User: The target is a DNA-binding MarR family transcriptional regulator from Oscillospiraceae.

Target sequence: MEGNNNSIYKELFQLEYYLQRRVDEYLFSHGLDEAGYQFLAYIGAHGGCRVGDVEAAVQMDRAAVNRKLRALGERGFVMKRGSRSDRRIILLYLTPAGRAVTSAVREILKEWDDEMHRQLGEQDCEALSQIIERLAEATRHEQAQPAPQPTHDGLHHVKIRAEH

Starting binder: MKKEFLKDPKNRKIYRKAYKLAKKAKKKGMSLWDSDPVIFDAFGDEPGSPDKKYSEEEIDFIALILDKVWSEQ

Backbone model:
């Protein structure tokens, strides 16, 4: 195993692990896991969304999404609305209990953030935020690397770059 | 919030209808999850609006009715 306690990615993973553990402890005490929370977070941000919107957001198949939604609904976290005129239309909403979960997780994250500001101070937190932003930008740039340059055949569906 | 919602006579009518629908669904043995669409019928069929979105206040109102009905013996 690499000795790399000072590596950037390992430090980030370690911090994320400790923060995630606090969130997971809360979720477990309410009979939820991270997947269940992802459903509540999405629906809370997109009240009135459809099942298909959730499916796309969580990258699960429709049957698995429906099973999870039923479980969350029977536990009182999610409500659905169907139309009498078109039973295929189902809109999803968080109940007050579901919103309490997303609010509690948000508060856990905020408390952690507030504690870091107290321990590091405003100047160090601002510097850290700027460094993190630069890392994120570098990461997006690397992921946005252009497709491999077209071969001679690329002219059949021509990118206009040849015009300049 | 629920008191402000019920100041509007339309909302009082919705409350009474939703309560009746919820009691009927519970008597039929419907689960909470399966009853939700039926209870929302209290808001009526919206012309040309099967995708109408409900405010948090409207959702809380229905959730309170469901909690009341399903907690009764």
């Amino acid at each position: 195993m690499e000795g790399n306690n000072n590596s950037i990615y390992k430090e980030l993973f370690q911090l994320e692990y400790y923060l995630q553990r606090r969130v997971d402890e809360y979720l477990f005490s309410h009979g939820l896991d991270e997947a269940g929370y992802q459903f509540l977070a999405y629906i809370g941000a997109h009240g009135g969304c459809r099942v298909g919107d959730v499916e796309a957001a969580v990258q699960m198949d429709r049957a698995a999404v429906n099973r999870k939604l039923r479980a969350l609904g029977e536990r009182g976290f999610v409500m659905k609305r169907g139309s009498r005129s078109d039973r295929r239309i189902i809109l999803l909403y968080l109940t007050p209990a579901g919103r309490a979960v997303t609010s509690a997780v948000r508060e856990i994250l905020k408390e952690w953030d507030d504690e870091m500001h107290r321990q590091l101070g405003e100047q160090d937190c601002e510097a850290l935020s700027q460094i993190i932003e630069r890392l994120a930008e570098a990461t997006r740039h690397e992921q946005a690397q252009p497709a491999p340059q077209p071969t001679h055949d690329g002219l059949h569906h021509v990118k206009i770059r040849a015009e300049h | 919030m629920k008191k402000e919602f019920l100041k509007d006579p339309k909302n009082r009518k919705i409350y009474r209808k939703a309560y009746k629908l919820a009691k009927k669904a519970k008597k039929k043995g419907m689960s909470l999850w399966d009853s939700d669409p039926v209870i929302f019928d209290a808001f009526g069929d919206e012309p040309g609006s099967p995708d109408k979105k409900y405010s948090e206040e409207e959702i809380d109102f229905i959730a309170l009715i469901l909690d009341k009905v399903w907690s009764e013996q």

All structures and binding outcomes here are computed predictions, with no experiments behind them.

What does W33M do to the binder?

Reply: It is predicted to be harmful. Trp33, in the binder's third helix, lies against the target's Leu69, Arg70, Gly73, Glu74, Val78, Met79 and Lys80. With methionine, no reliable binding pose emerges, perhaps because a thin, flexible chain cannot cover that surface.

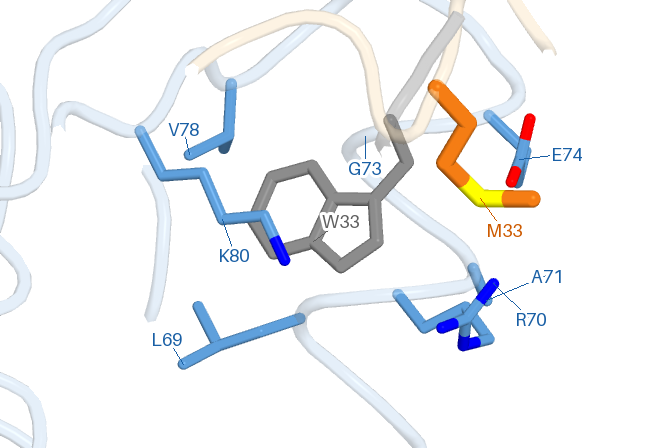
W33M laid onto the earlier pose near target Arg70, Gly73 and Val78, with the old side chain gray, the new one orange and target residues blue. Dashes in these pictures mark polar contacts in a single prediction; the text goes by what most predictions agree on, which may be fewer bonds.

User: What about L64E, in the fourth helix?

Reply: The mutation is predicted to be harmless, but no improvement. Neither leucine nor glutamate keeps steady contact with the target. Binder Lys52 loses its backbone hydrogen bond to target Tyr93, at no apparent cost. The starting design remains the current lead.

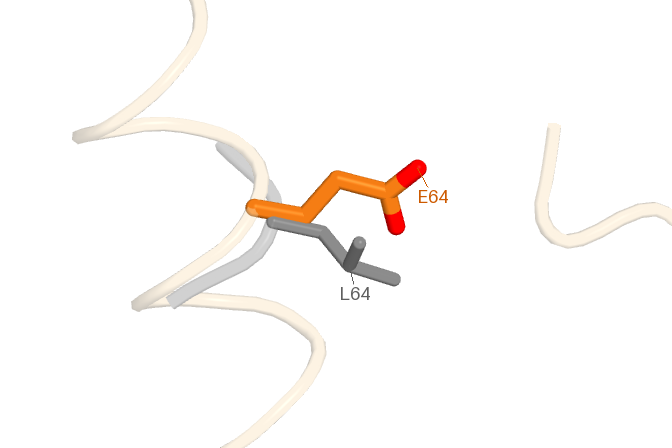
L64E, with no target residue close enough to be drawn.

User: How does W33A fare?

Reply: This design is expected to be a weaker binder. Alanine removes the entire ring system that rests between the target's helix and strand, and the binder finds no dependable placement.

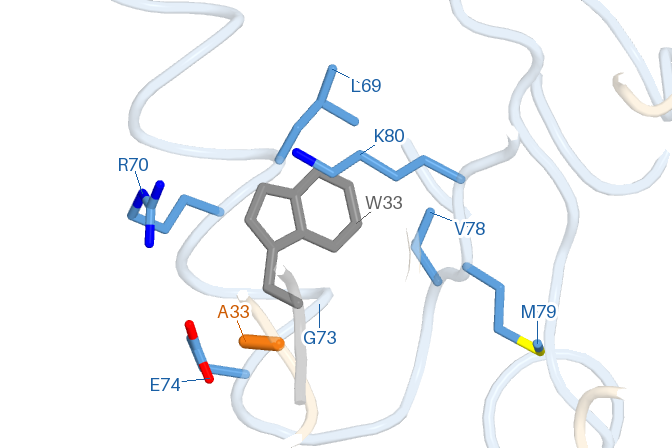
W33A laid onto the earlier pose near target Leu69, Gly73 and Val78.

User: And W33Q?

Reply: Glutamine is predicted to be harmful, again leaving the pose uncertain. Its amide can donate a hydrogen bond, as tryptophan can, but probably offers too little nonpolar surface for target Leu69 and Val78.

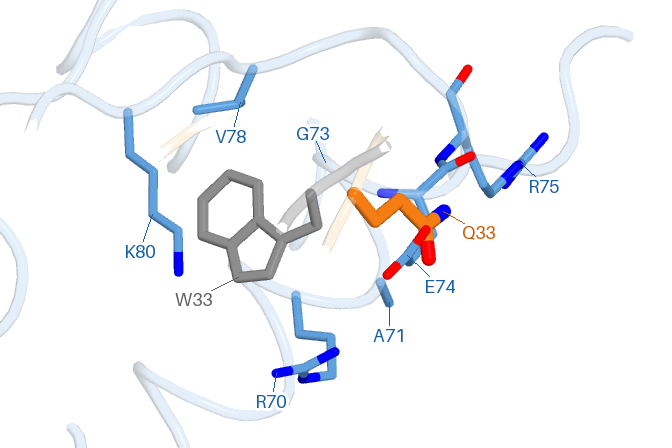
W33Q laid onto the earlier pose near target Arg70, Glu74 and Lys80.

User: What happens with D45N?

Reply: Removing this charge is predicted to be harmless. Asp45, in a binder loop, has no stable partner, and asparagine only grazes target Arg81. Binder Leu32 gains packing and a backbone hydrogen bond with target Glu74, without a net benefit, so the current lead stays.

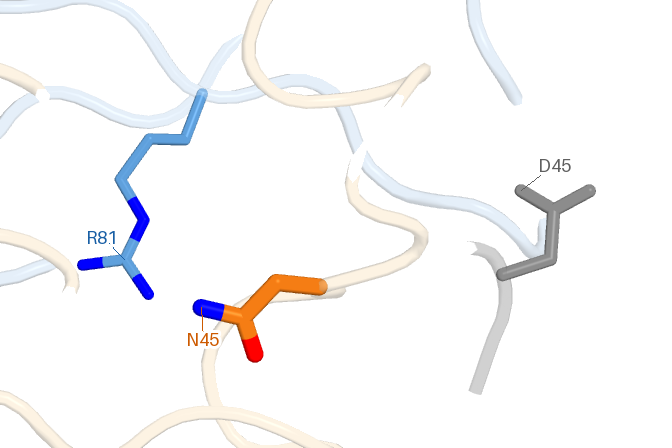
D45N near target Arg81, with the old binder laid onto the new pose.

User: What about L32V?

Reply: It is expected to be neither a stronger nor a weaker binder, and is not kept. Leu32, in the third helix, only brushes target Gly73 and Glu74, and valine just brushes Glu74. There seems to be little side-chain contact to lose.

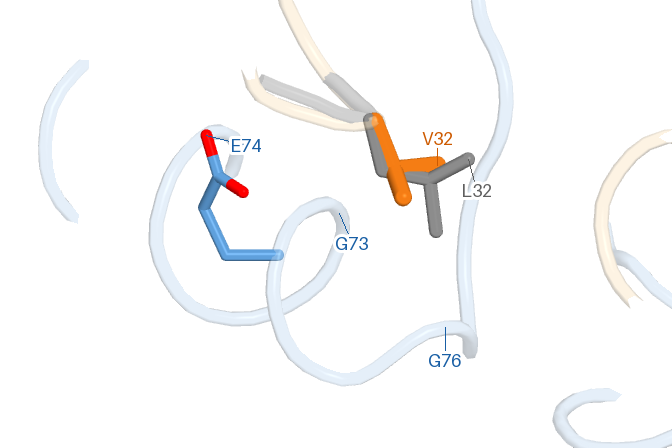
L32V beside target Gly73, Glu74 and Gly76.

User: How does P37A compare?

Reply: Alanine is predicted to be harmless, though it earns no place in the current lead. Pro37, in the same helix, sits against target Lys80 and Gly82, while alanine only skims those and Arg81. Binder Phe40 also loses contact with Lys80, and binder Lys52 its bond to target Tyr93. These contacts appear dispensable.

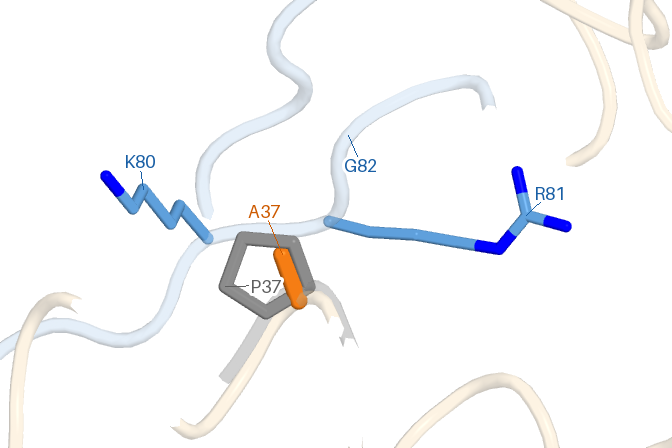
P37A beside target Lys80, Arg81 and Gly82.

User: And I59L?

Reply: This fourth-helix swap is predicted to be harmless, leaving the current lead unchanged. Isoleucine touches target Tyr93, and leucine reaches Met79 as well. Binder Asp45 and Asp51 gain polar contacts, while binder Phe40 loses its packing on Met79 and Lys80. The gains and losses may cancel.

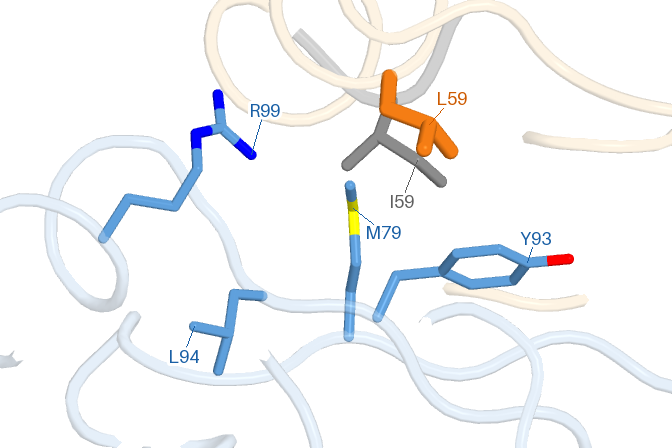
I59L near target Met79 and Tyr93.

User: What does W33Y do?

Reply: A weaker binder is expected. Tyrosine is aromatic, yet yields no trustworthy pose. Since methionine, alanine and glutamine also fall short, the patch around target Gly73 probably needs the size and shape of tryptophan's fused rings.

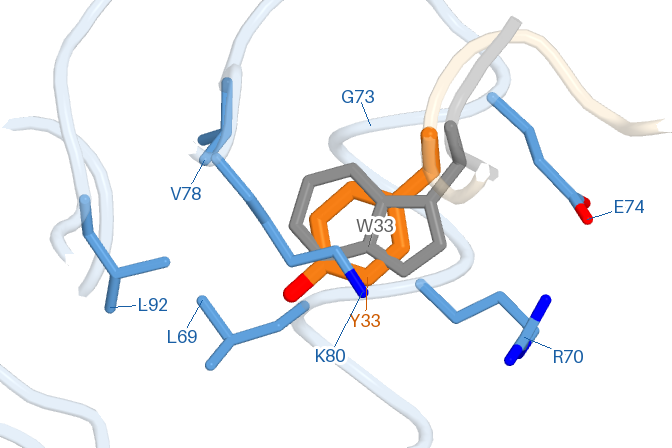
W33Y among target Leu69, Gly73, Val78 and Lys80.

User: What about E56Q?

Reply: It is predicted to be harmless, with no gain worth keeping. In the fourth helix, glutamate and glutamine both lie against target Arg99, suggesting that the charge matters little in this pose. Binder Leu32 again picks up a backbone hydrogen bond to target Glu74.

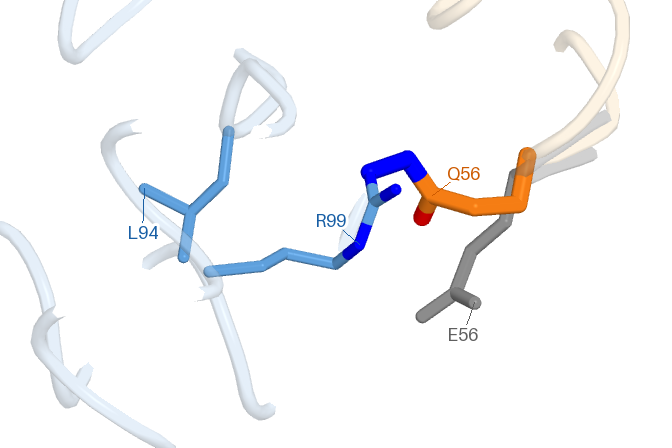
E56Q near target Leu94 and Arg99.

User: How does S31A fare?

Reply: This design is expected to be a stronger binder and becomes the current lead. Ser31, in the loop before the third helix, hydrogen-bonds to target Glu74, whereas alanine only grazes Arg70 and Glu74.

The binder shifts. Its Leu32 gains packing and a backbone hydrogen bond with Glu74, and its Trp33 a backbone hydrogen bond to target Lys80, while its Phe40, Pro50 and Lys52 give up contacts. Removing the hydroxyl may let the helix settle better. The Leu32 contacts alone are an unlikely explanation, since D45N also produces them.

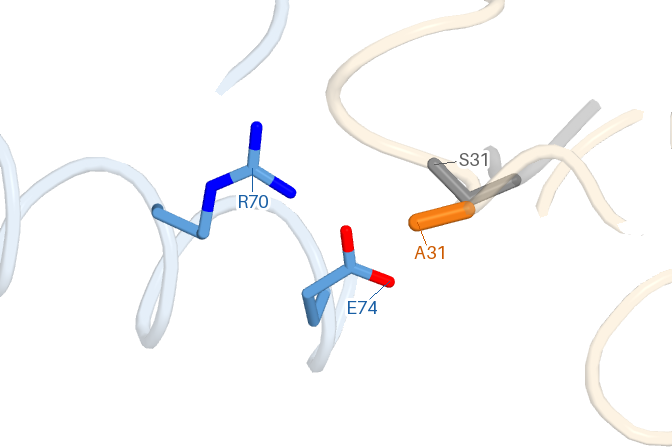
S31A beside target Arg70 and Glu74.

User: What does E46K do on that background?

Reply: The mutation is predicted to be very harmful. In the current lead, loop residue Glu46 lies against target Arg84 and forms a salt bridge with it. Lysine leaves no convincing pose, plausibly because its positive charge is repelled by this arginine-rich target loop.

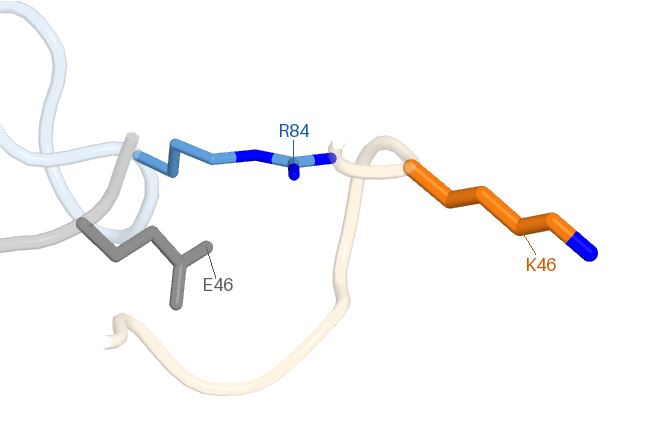
E46K laid onto the earlier pose beside target Arg84.

User: What about L64E, now with Ala31 present?

Reply: This time a much stronger binder is expected, and it becomes the current lead. Leu64 now touches target Pro96, as does the glutamate replacing it. Elsewhere, binder Asp41 gains a salt bridge with target Arg87, and binder Glu46 trades its Arg84 salt bridge for hydrogen bonds to target Ser83 and the Arg84 backbone.

The local contact does not explain so large a gain. Extra negative charge may suit this basic surface, but apparently only in the pose that comes with S31A.

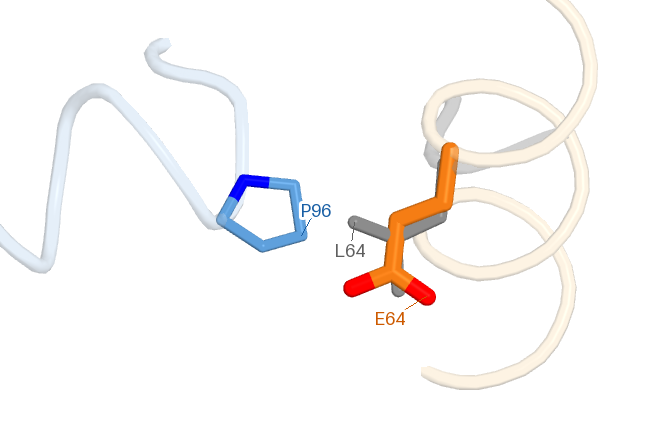
L64E beside target Pro96.

User: And E56D?

Reply: It is predicted to be very harmful. Binder Glu56 now forms a salt bridge with target Arg81, while aspartate holds no steady contact. Binder Ile59 also loses Arg81, and binder Asp41 its backbone hydrogen bond to target Arg84. Reach is the likely issue, since aspartate keeps the charge but is shorter, and the full-length glutamine is tolerated in the earlier pose.

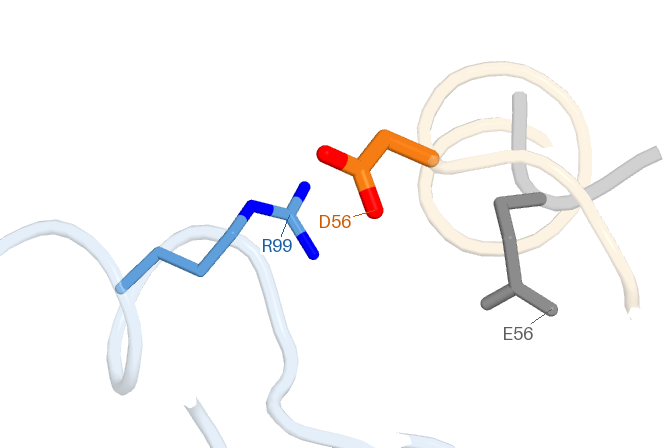
E56D near target Arg99, with the old binder laid onto the new pose.

User: What happens with D36Y?

Reply: The design is expected to be a much weaker binder. Asp36, in the third helix, rests on target Met79 and Lys80 and hydrogen-bonds to the Lys80 backbone. Tyrosine keeps the packing without that bond, and the binder moves.

Binder Trp33 loses its backbone bond to Lys80 and its contact with target Leu92, and binder Asp41 its backbone bond to target Arg84. New polar contacts from binder Asp34, Asp51 and Lys52 evidently do not compensate.

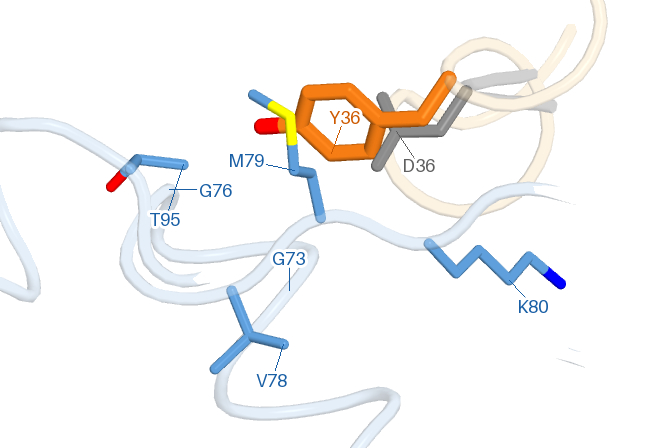
D36Y near target Val78, Met79 and Lys80.

User: And D36F?

Reply: Phenylalanine is predicted to be helpful, giving a new current lead. It too packs against target Met79 and Lys80, and both its own position and binder Trp33 lose their hydrogen bonds to Lys80. Binder Asp34 gains a salt bridge with that lysine, as it does with D36Y.

A nonpolar ring probably suits Met79 and the hydrocarbon stretch of Lys80. Tyrosine differs only by a hydroxyl, which may lack room or a partner here and so displace the binder.

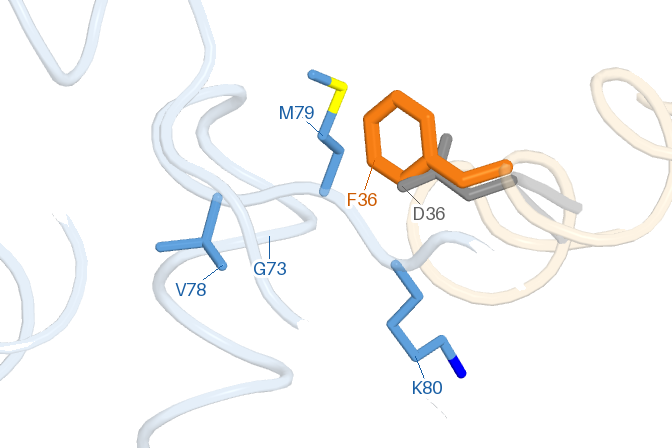
D36F near target Val78, Met79 and Lys80.

User: Which design is best overall, and what does this target want?

Reply: The best combines S31A, L64E and D36F. It is expected to be a much stronger binder than the start, with a confidently modelled interface.

Final binder: MKKEFLKDPKNRKIYRKAYKLAKKAKKKGMALWDSFPVIFDAFGDEPGSPDKKYSEEEIDFIAEILDKVWSEQ

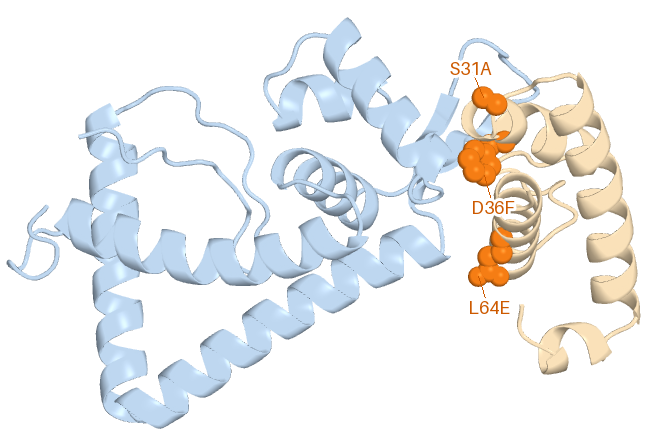
The final complex, with the target pale blue, the binder pale orange and side chains that differ from the start as orange spheres.

The predictions favor Trp33 as the binder's anchor, spanning the target's helix around Gly73 and its strand from Val78 to Lys80. Beside it, nonpolar Phe36, Phe40 and Ile59 cover target Met79, and the loop's Pro47 lies against target Leu91 and Tyr93.

Around this core, they favor acidic binder residues facing basic target ones: Asp34 with Arg70 and Lys80, Asp41 with Arg84, Glu56 with Arg81, and Asp60 with Arg99. Binder Glu46 hydrogen-bonds to the target loop at Ser83 and Arg84. Alanine is preferred over serine at binder position 31 and, with it in place, glutamate over leucine at 64.

Binder positions 32, 37, 45 and 59 accept modest changes, at least in the starting design. The predictions argue against replacing Trp33, putting a positive charge at 46, shortening Glu56, or using tyrosine at 36.